Biochemist: The target is a phosphotransferase from Vulcanisaeta, or possibly one domain of it: MSTRIAGLVADLLMRTCNAISVERQQFMSGSRYMVRFSGDSNVEVHLVDKDEKLFAEFWINTYATPIMIIEYMRSNTEPYNICREICILIRIMNESILGRKKQANIKANQVNSLIPSS

The starting design is a 63-residue minibinder: MDKYPELEDGAVIEMYKNEDGSYNVFLYIVDKNGELTQLFNMTISGMTMGEITEMLIFFLDQL

Backbone model:
């Protein structure tokens, strides 16, 4: 079940990827595991079980919506692989090149409103 | 994809821009037999196509 996989991935992130906390919220339609990481970008990953599908949402602390949502294919729901992929993405988001670019884009978008062509 | 010609053998990235400025991104891994396995789908907001490409190239390099 995708709920079981979401919890396993959250636990693996705590053990192997320097996650600092996990909070769980249960809903009628599924569950959400909110995994916090330390780092310059202050990224939070939500592992979401919804409608028998598994999602990973990537949140930056200043946004009201996730910047990235990954939907996992049924054939690729192995918890160790998912954890490894998320850990790589977190590291990329924490590195200064991508992190600095993302922070600069956030400032520009806030000033000019989100313009699709930018 | 013709927009990402420098990607090495072993991966295919398809990118489609939505009306709201977000992107749907499909990532495939190519095995030694030339068969494609879809790794995941992404919906990404607040990033340019160039930024998404750079992130995915770094991701694939570390995978």
């Amino acid at each position: 079940m995708s709920t079981r996989i979401a919890g396993l991935v959250a636990d693996l992130l705590m053990r192997t990827c320097n996650a600092i906390s996990v909070e769980r919220q249960q809903f009628m339609s599924g569950s959400r595991y909110m995994v916090r990481f330390s780092g310059d970008s202050n990224v939070e990953v939500h592992l979401v079980d919804k409608d028998e599908k598994l999602f990973a949402e990537f949140w930056i602390n200043t946004y009201a919506t996730p910047i990235m949502i990954i939907e996992y294919m049924r054939s690729n729901t192995e918890p160790y692989n998912i954890c490894r992929e998320i850990c790589i993405l977190i590291r990329i988001m924490n590195e200064s090149i991508l992190g600095r670019k993302k922070q600069a884009n956030i400032k520009a978008n806030q000033v000019n409103s989100l313009i699709p062509s930018s | 994809m013709d927009k990402y010609p420098e990607l090495e053998d072993g991966a295919v990235i398809e990118m489609y821009k939505n009306e709201d400025g977000s992107y749907n991104v499909f990532l495939y891994i190519v095995d030694k037999n030339g068969e494609l396995t879809q790794l995941f789908n992404m919906t990404i907001s607040g990033m340019t196509m160039g930024e998404i490409t750079e992130m995915l190239i770094f991701f694939l390099d570390q995978l």

How does it sit?

Structural biologist: All structures and binding effects here are model predictions, so experiments might show otherwise. A binder strand pairs with a target strand, with backbone hydrogen bonds from Asn41, Thr43 and Ser45 to the target's Glu71, Ile69 and Ile67. Alongside, the binder's helix lays Met55, Phe58 and Phe59 against a target helix bearing Ile88, Leu89 and Ile92.

Biochemist: With that as the parent sequence, what do Gln38 to Met and Met42 to Trp do together?

Structural biologist: They are predicted to impair binding. In the parent's strand, Gln38 touches target Met73, and Met42 rests on target Met68 and Ile70. The mutant cannot be placed reliably. Tryptophan may be too bulky, but either mutation could be responsible.

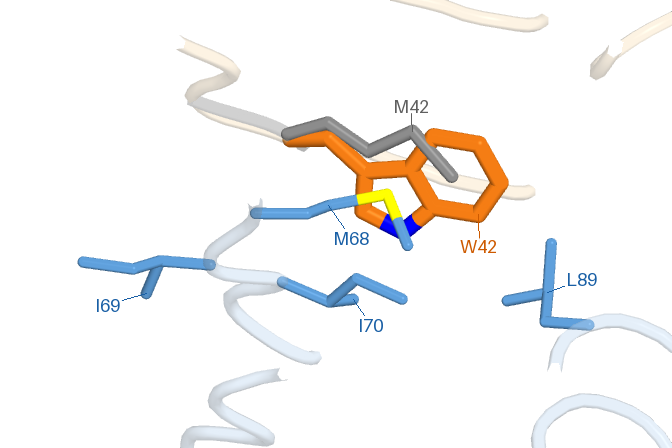
Met42 to Trp on the parent's pose, with the old side chain gray, the new one orange, and target Met68, Ile69, Ile70 and Leu89 blue. Only one of the repeated predictions is pictured each time, with dashes for its possible hydrogen bonds; the text counts only contacts that most of the models share.

Biochemist: What about Glu51 to Leu, in the helix?

Structural biologist: That is expected to reduce affinity. Glu51 only grazes target Leu98 and Lys101, and leucine leaves the docking uncertain. Perhaps the negative charge is useful near that lysine.

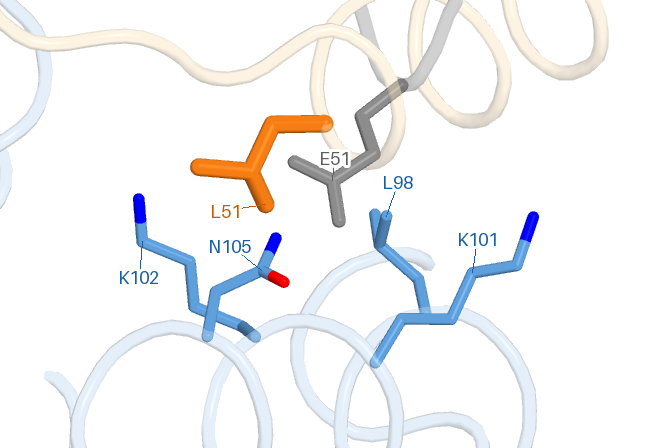
Glu51 to Leu on the parent's pose, with target Leu98 and Lys101.

Biochemist: And Glu51 to Tyr?

Structural biologist: It too is predicted to impair binding, and no dependable pose emerges. Aliphatic and aromatic replacements fare alike, consistent with a role for the charge.

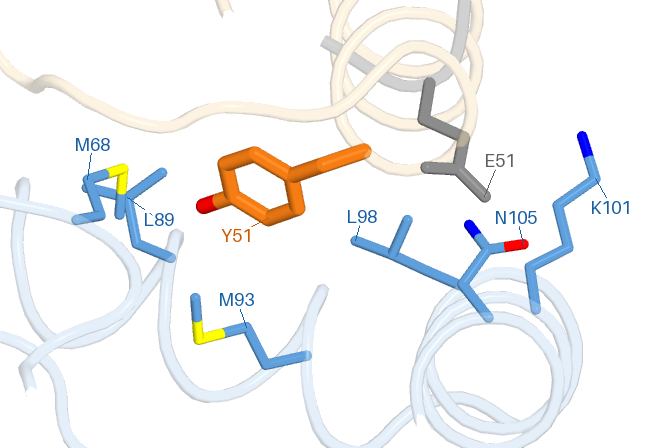
Glu51 to Tyr on the parent's pose, with target Met93, Leu98 and Lys101.

Biochemist: Glu51 to Val with Leu63 to Ala?

Structural biologist: The pair is expected to reduce affinity sharply. Leu63, the binder's last residue, had a backbone hydrogen bond to target Arg84; the mutant's contacts are unclear. The lost charge may matter again, though I cannot separate the two effects.

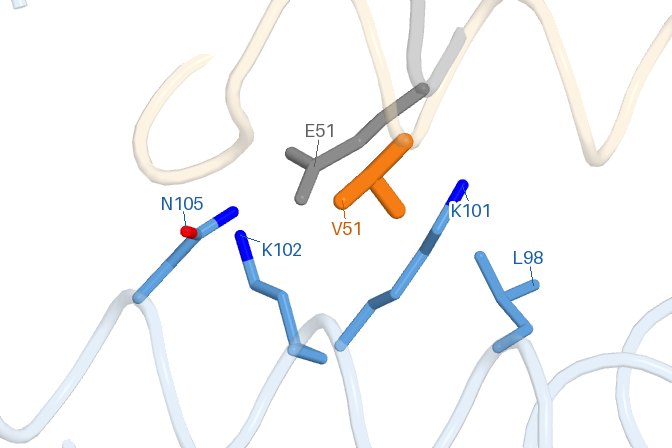
Glu51 to Val on the parent's pose, with target Leu98 and Lys101.

Biochemist: Phe40 to Leu with Phe58 to Lys?

Structural biologist: These are predicted to improve binding greatly, and this mutant becomes the parent sequence. The binder shifts. On its strand, Leu40 keeps phenylalanine's contact with target Ile70 but loses Glu85; on its helix, Lys58 still lies against target Ile92. Lysine can pack with its hydrocarbon stem while its charge stays in water. Shedding the rings may let the binder settle better, but neither mutation can be credited alone.

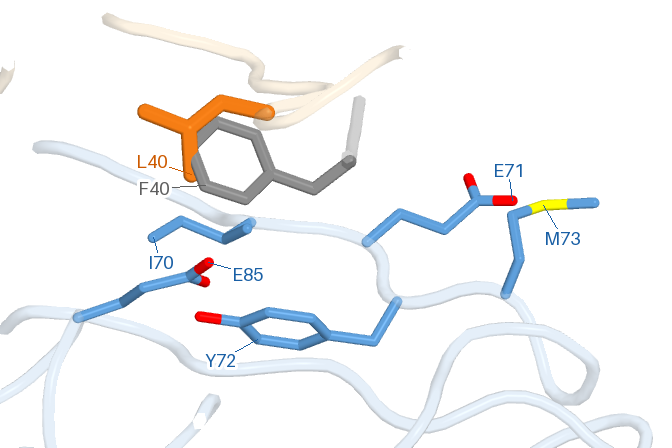
Phe40 to Leu, with target Ile70, Met73 and Glu85.

Biochemist: What does Gly46 to Tyr do, in the loop after the strand?

Structural biologist: It is expected to enhance affinity and is carried forward. In the shifted parent, Gly46 has no consistent partner. Tyrosine packs against target Tyr63 and Ile67 and hydrogen-bonds to Thr65, probably helping by extending the interface onto the target's loop.

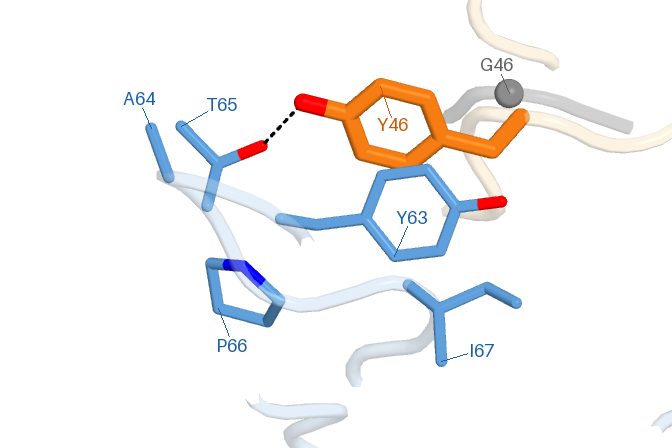
Gly46 to Tyr, with target Tyr63, Thr65 and Ile67.

Biochemist: Ile44 to Val, in the strand?

Structural biologist: Predicted binding is about the same, so the parent keeps isoleucine. The pose shifts, but both branched side chains reach target Met68, suggesting the extra carbon adds little.

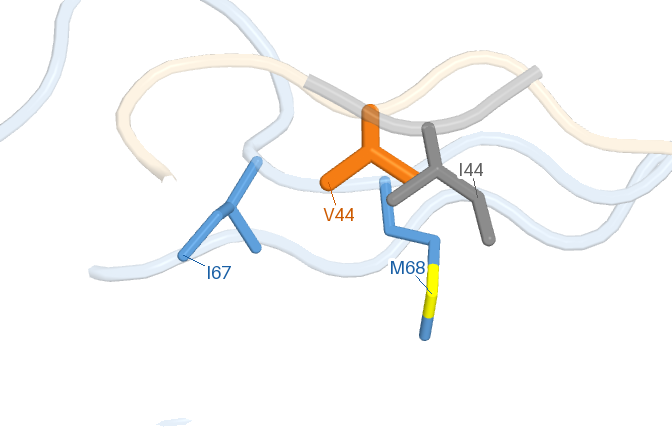
Ile44 to Val, with target Ile67 and Met68.

Biochemist: Phe59 to Ser, in the helix?

Structural biologist: That is predicted to impair binding severely. The ring lies across target Glu85, Ile88 and Leu89. Small, polar serine presumably cannot cover this largely hydrophobic patch, and the mutant finds no convincing placement.

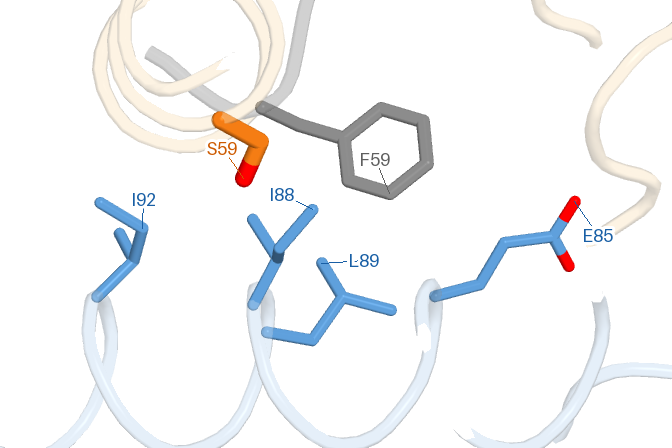
Phe59 to Ser, with target Glu85, Ile88, Leu89 and Ile92.

Biochemist: How about Tyr4 to Arg, in the first strand?

Structural biologist: It is expected to reduce affinity greatly, though neither residue holds a contact with the target. The binder shifts: its Met47 leaves target Ile67, its Gln62 leaves target Ile92, and its Leu63 loses the bond to target Arg84. The effect may pass through the binder's own fold.

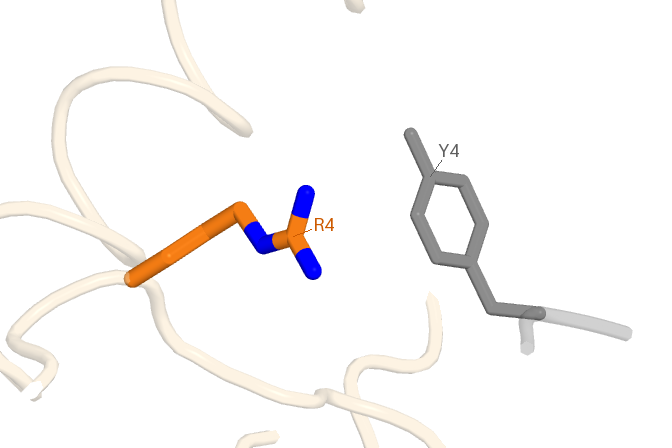
Tyr4 to Arg, with the parent laid onto the new pose and no target residue close enough to draw.

Biochemist: And Phe59 to Val?

Structural biologist: Valine is predicted to impair binding severely, with no reliable pose. Hydrophobicity alone seems insufficient: valine lacks the ring's reach across target Ile88 and Leu89, and it suits helices less well.

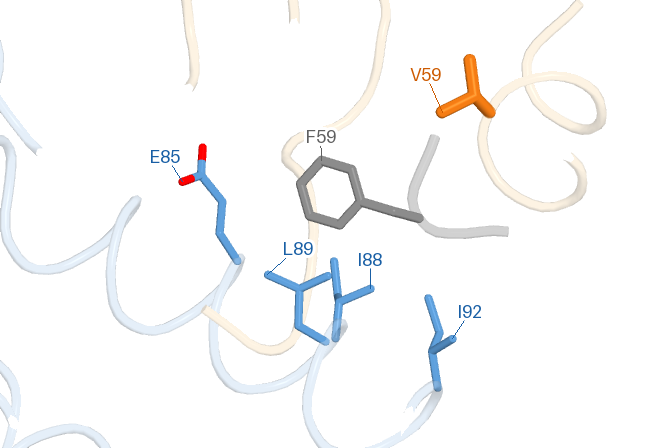
Phe59 to Val on the parent's pose, with target Glu85, Ile88 and Leu89.

Biochemist: Leu40 to Ser with Leu63 to Val?

Structural biologist: Together they are expected to reduce affinity sharply. The binder docks differently, Ser40 loses leucine's contact with target Ile70, and Val63 merely brushes target Arg100 instead of bonding to Arg84. Lost hydrophobic packing is a plausible cause, but both mutations may contribute.

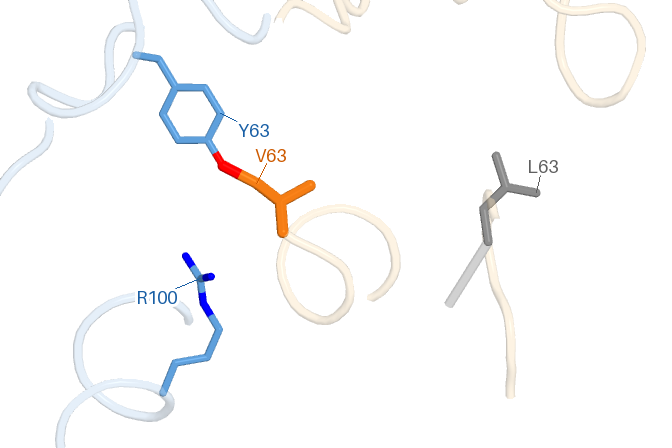
Leu63 to Val, with the parent laid onto the new pose beside target Tyr63 and Arg100.

Biochemist: Ser45 to Gln with Tyr46 to Phe?

Structural biologist: Expected affinity is essentially unchanged, and the parent sequence stays. Phe46 still packs against target Tyr63 and Ile67 but lacks the hydrogen bond to Thr65. Gln45 now bonds to that threonine while keeping the backbone pairing with target Ile67, so the mutations may offset each other. The pose shifts, and binder Met47 loses its contact with that isoleucine.

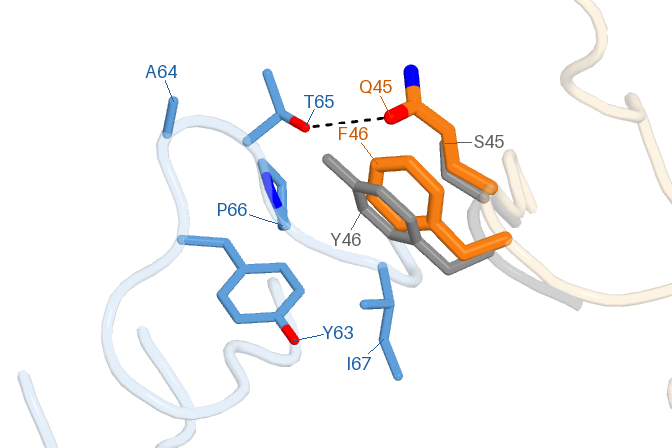
Ser45 to Gln and Tyr46 to Phe, with target Tyr63, Thr65 and Ile67.

Biochemist: What happens with Leu36 to Pro?

Structural biologist: It is predicted to impair binding greatly. Neither residue has a lasting target contact, yet the binder adopts a different pose. Position 36 belongs to the pairing strand, which proline, being rigid and lacking an amide hydrogen, could distort.

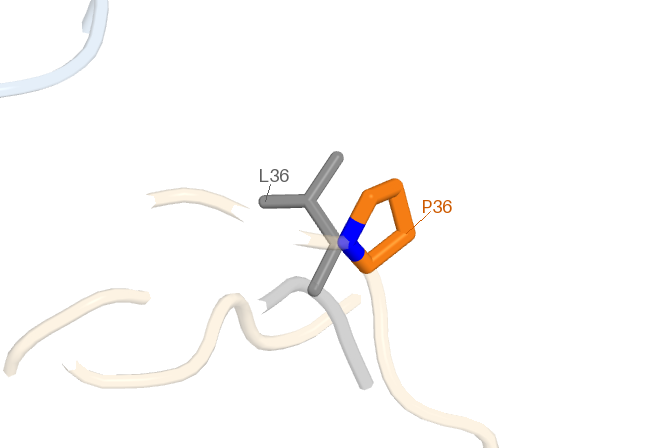
Leu36 to Pro, with the parent laid onto the new pose and no target residue near enough to show.

Biochemist: Met42 to Phe with Leu63 to Tyr?

Structural biologist: This pair is expected to reduce affinity. Phe42 still meets target Met68 and Ile70, while the binder's new Tyr63 keeps the bond to target Arg84 and adds packing against Glu85. However, the pose shifts, and binder Leu40, Met47 and Gln62 lose target Ile70, Ile67 and Ile92, respectively. The added bulk may cost more elsewhere than it gains locally.

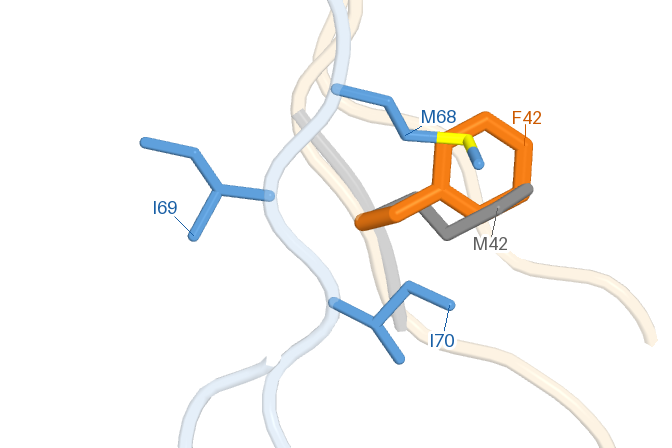
Met42 to Phe, with the parent laid onto the new pose beside target Met68, Ile69 and Ile70.

Biochemist: Phe59 to Lys?

Structural biologist: Lysine is predicted to impair binding severely, leaving no trustworthy docking. It has length, but a flexible, charged chain is probably a poor substitute for the ring over target Ile88 and Leu89, even with Glu85 nearby.

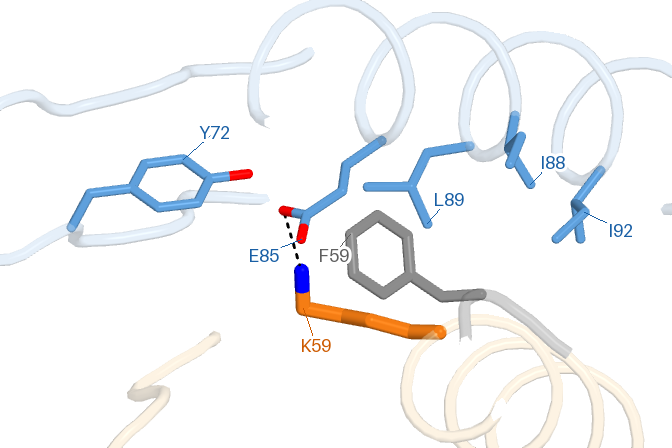
Phe59 to Lys, with target Glu85, Ile88 and Leu89.

Biochemist: Thr43 to Asn with Tyr46 to Asp?

Structural biologist: They are expected to reduce affinity greatly, and the mutant's position is unresolved. Thr43 paired with target Ile69, and asparagine favors strands less. Aspartate removes the ring that lay against target Tyr63 and Ile67. Either change could explain the loss.

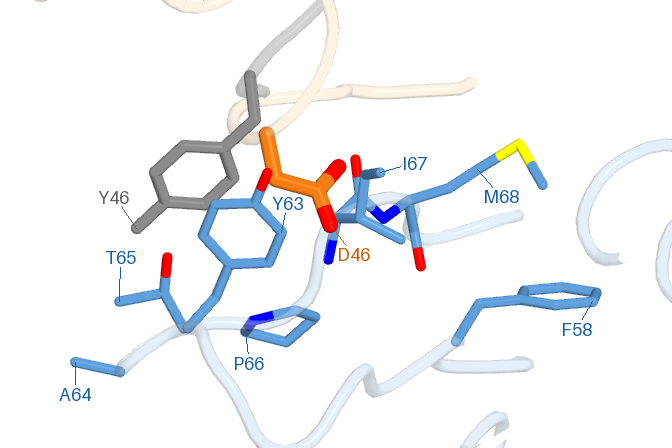
Tyr46 to Asp on the parent's pose, with target Tyr63, Thr65 and Ile67.

Biochemist: And Pro5 to Val, in the first strand?

Structural biologist: It is predicted to improve binding and is kept. Neither residue steadily touches the target. Elsewhere, binder Gln62 gains a backbone hydrogen bond to target Arg84, while binder Met47 leaves target Ile67. These contacts do not clearly explain the gain; valine may simply suit the strand better.

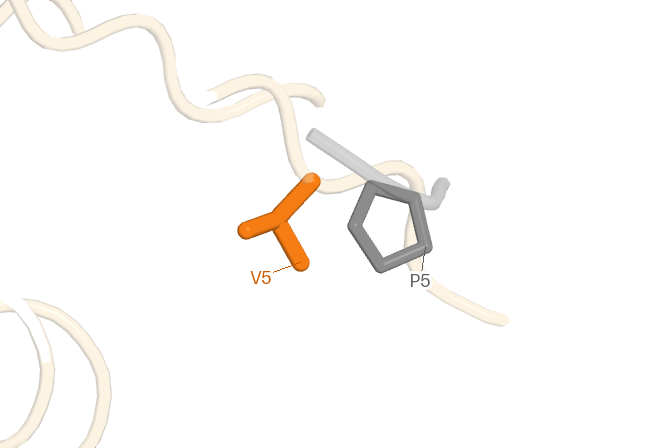
Pro5 to Val, with no target residue close enough to draw.

Biochemist: Which design ranks best overall?

Structural biologist: The one combining Pro5 to Val, Phe40 to Leu, Gly46 to Tyr and Phe58 to Lys: MDKYVELEDGAVIEMYKNEDGSYNVFLYIVDKNGELTQLLNMTISYMTMGEITEMLIKFLDQL

Together these are predicted to improve binding greatly over the start. The interface is modelled with confidence and includes a salt bridge from binder Glu51 to target Arg100.

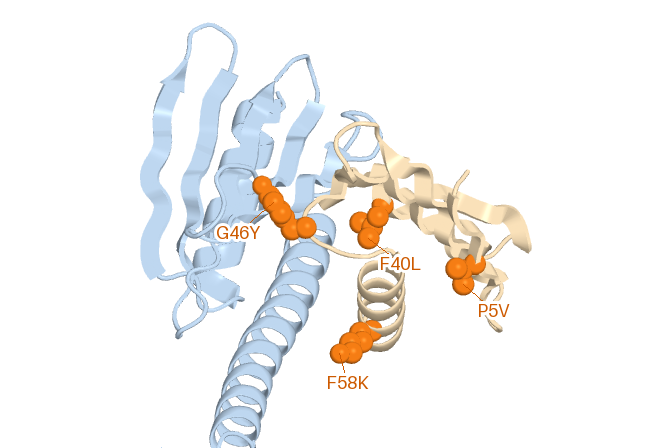
The final complex, with the target pale blue, the binder pale orange and side chains that differ from the start as orange spheres.

Biochemist: So what does this target want from a binder?

Structural biologist: The predictions favor a strand whose positions 41, 43 and 45 pair with the target's backbone, with moderately sized hydrophobic side chains at 40, 42 and 44 covering target Met68 and Ile70. They favor an aromatic ring at binder position 46, against target Tyr63 and Ile67.

On the binder's helix, they favor phenylalanine at 59 over target Ile88 and Leu89, flanked by Met55 and Gln62, with glutamate at 51 near the target's basic residues. Lys58 does well in combination with Leu40.

They argue against small or charged replacements at binder position 59, proline at 5 or 36, and arginine at 4. More tentatively, since the evidence comes from paired mutations, they disfavor serine at 40, large rings at 42 and aspartate at 46.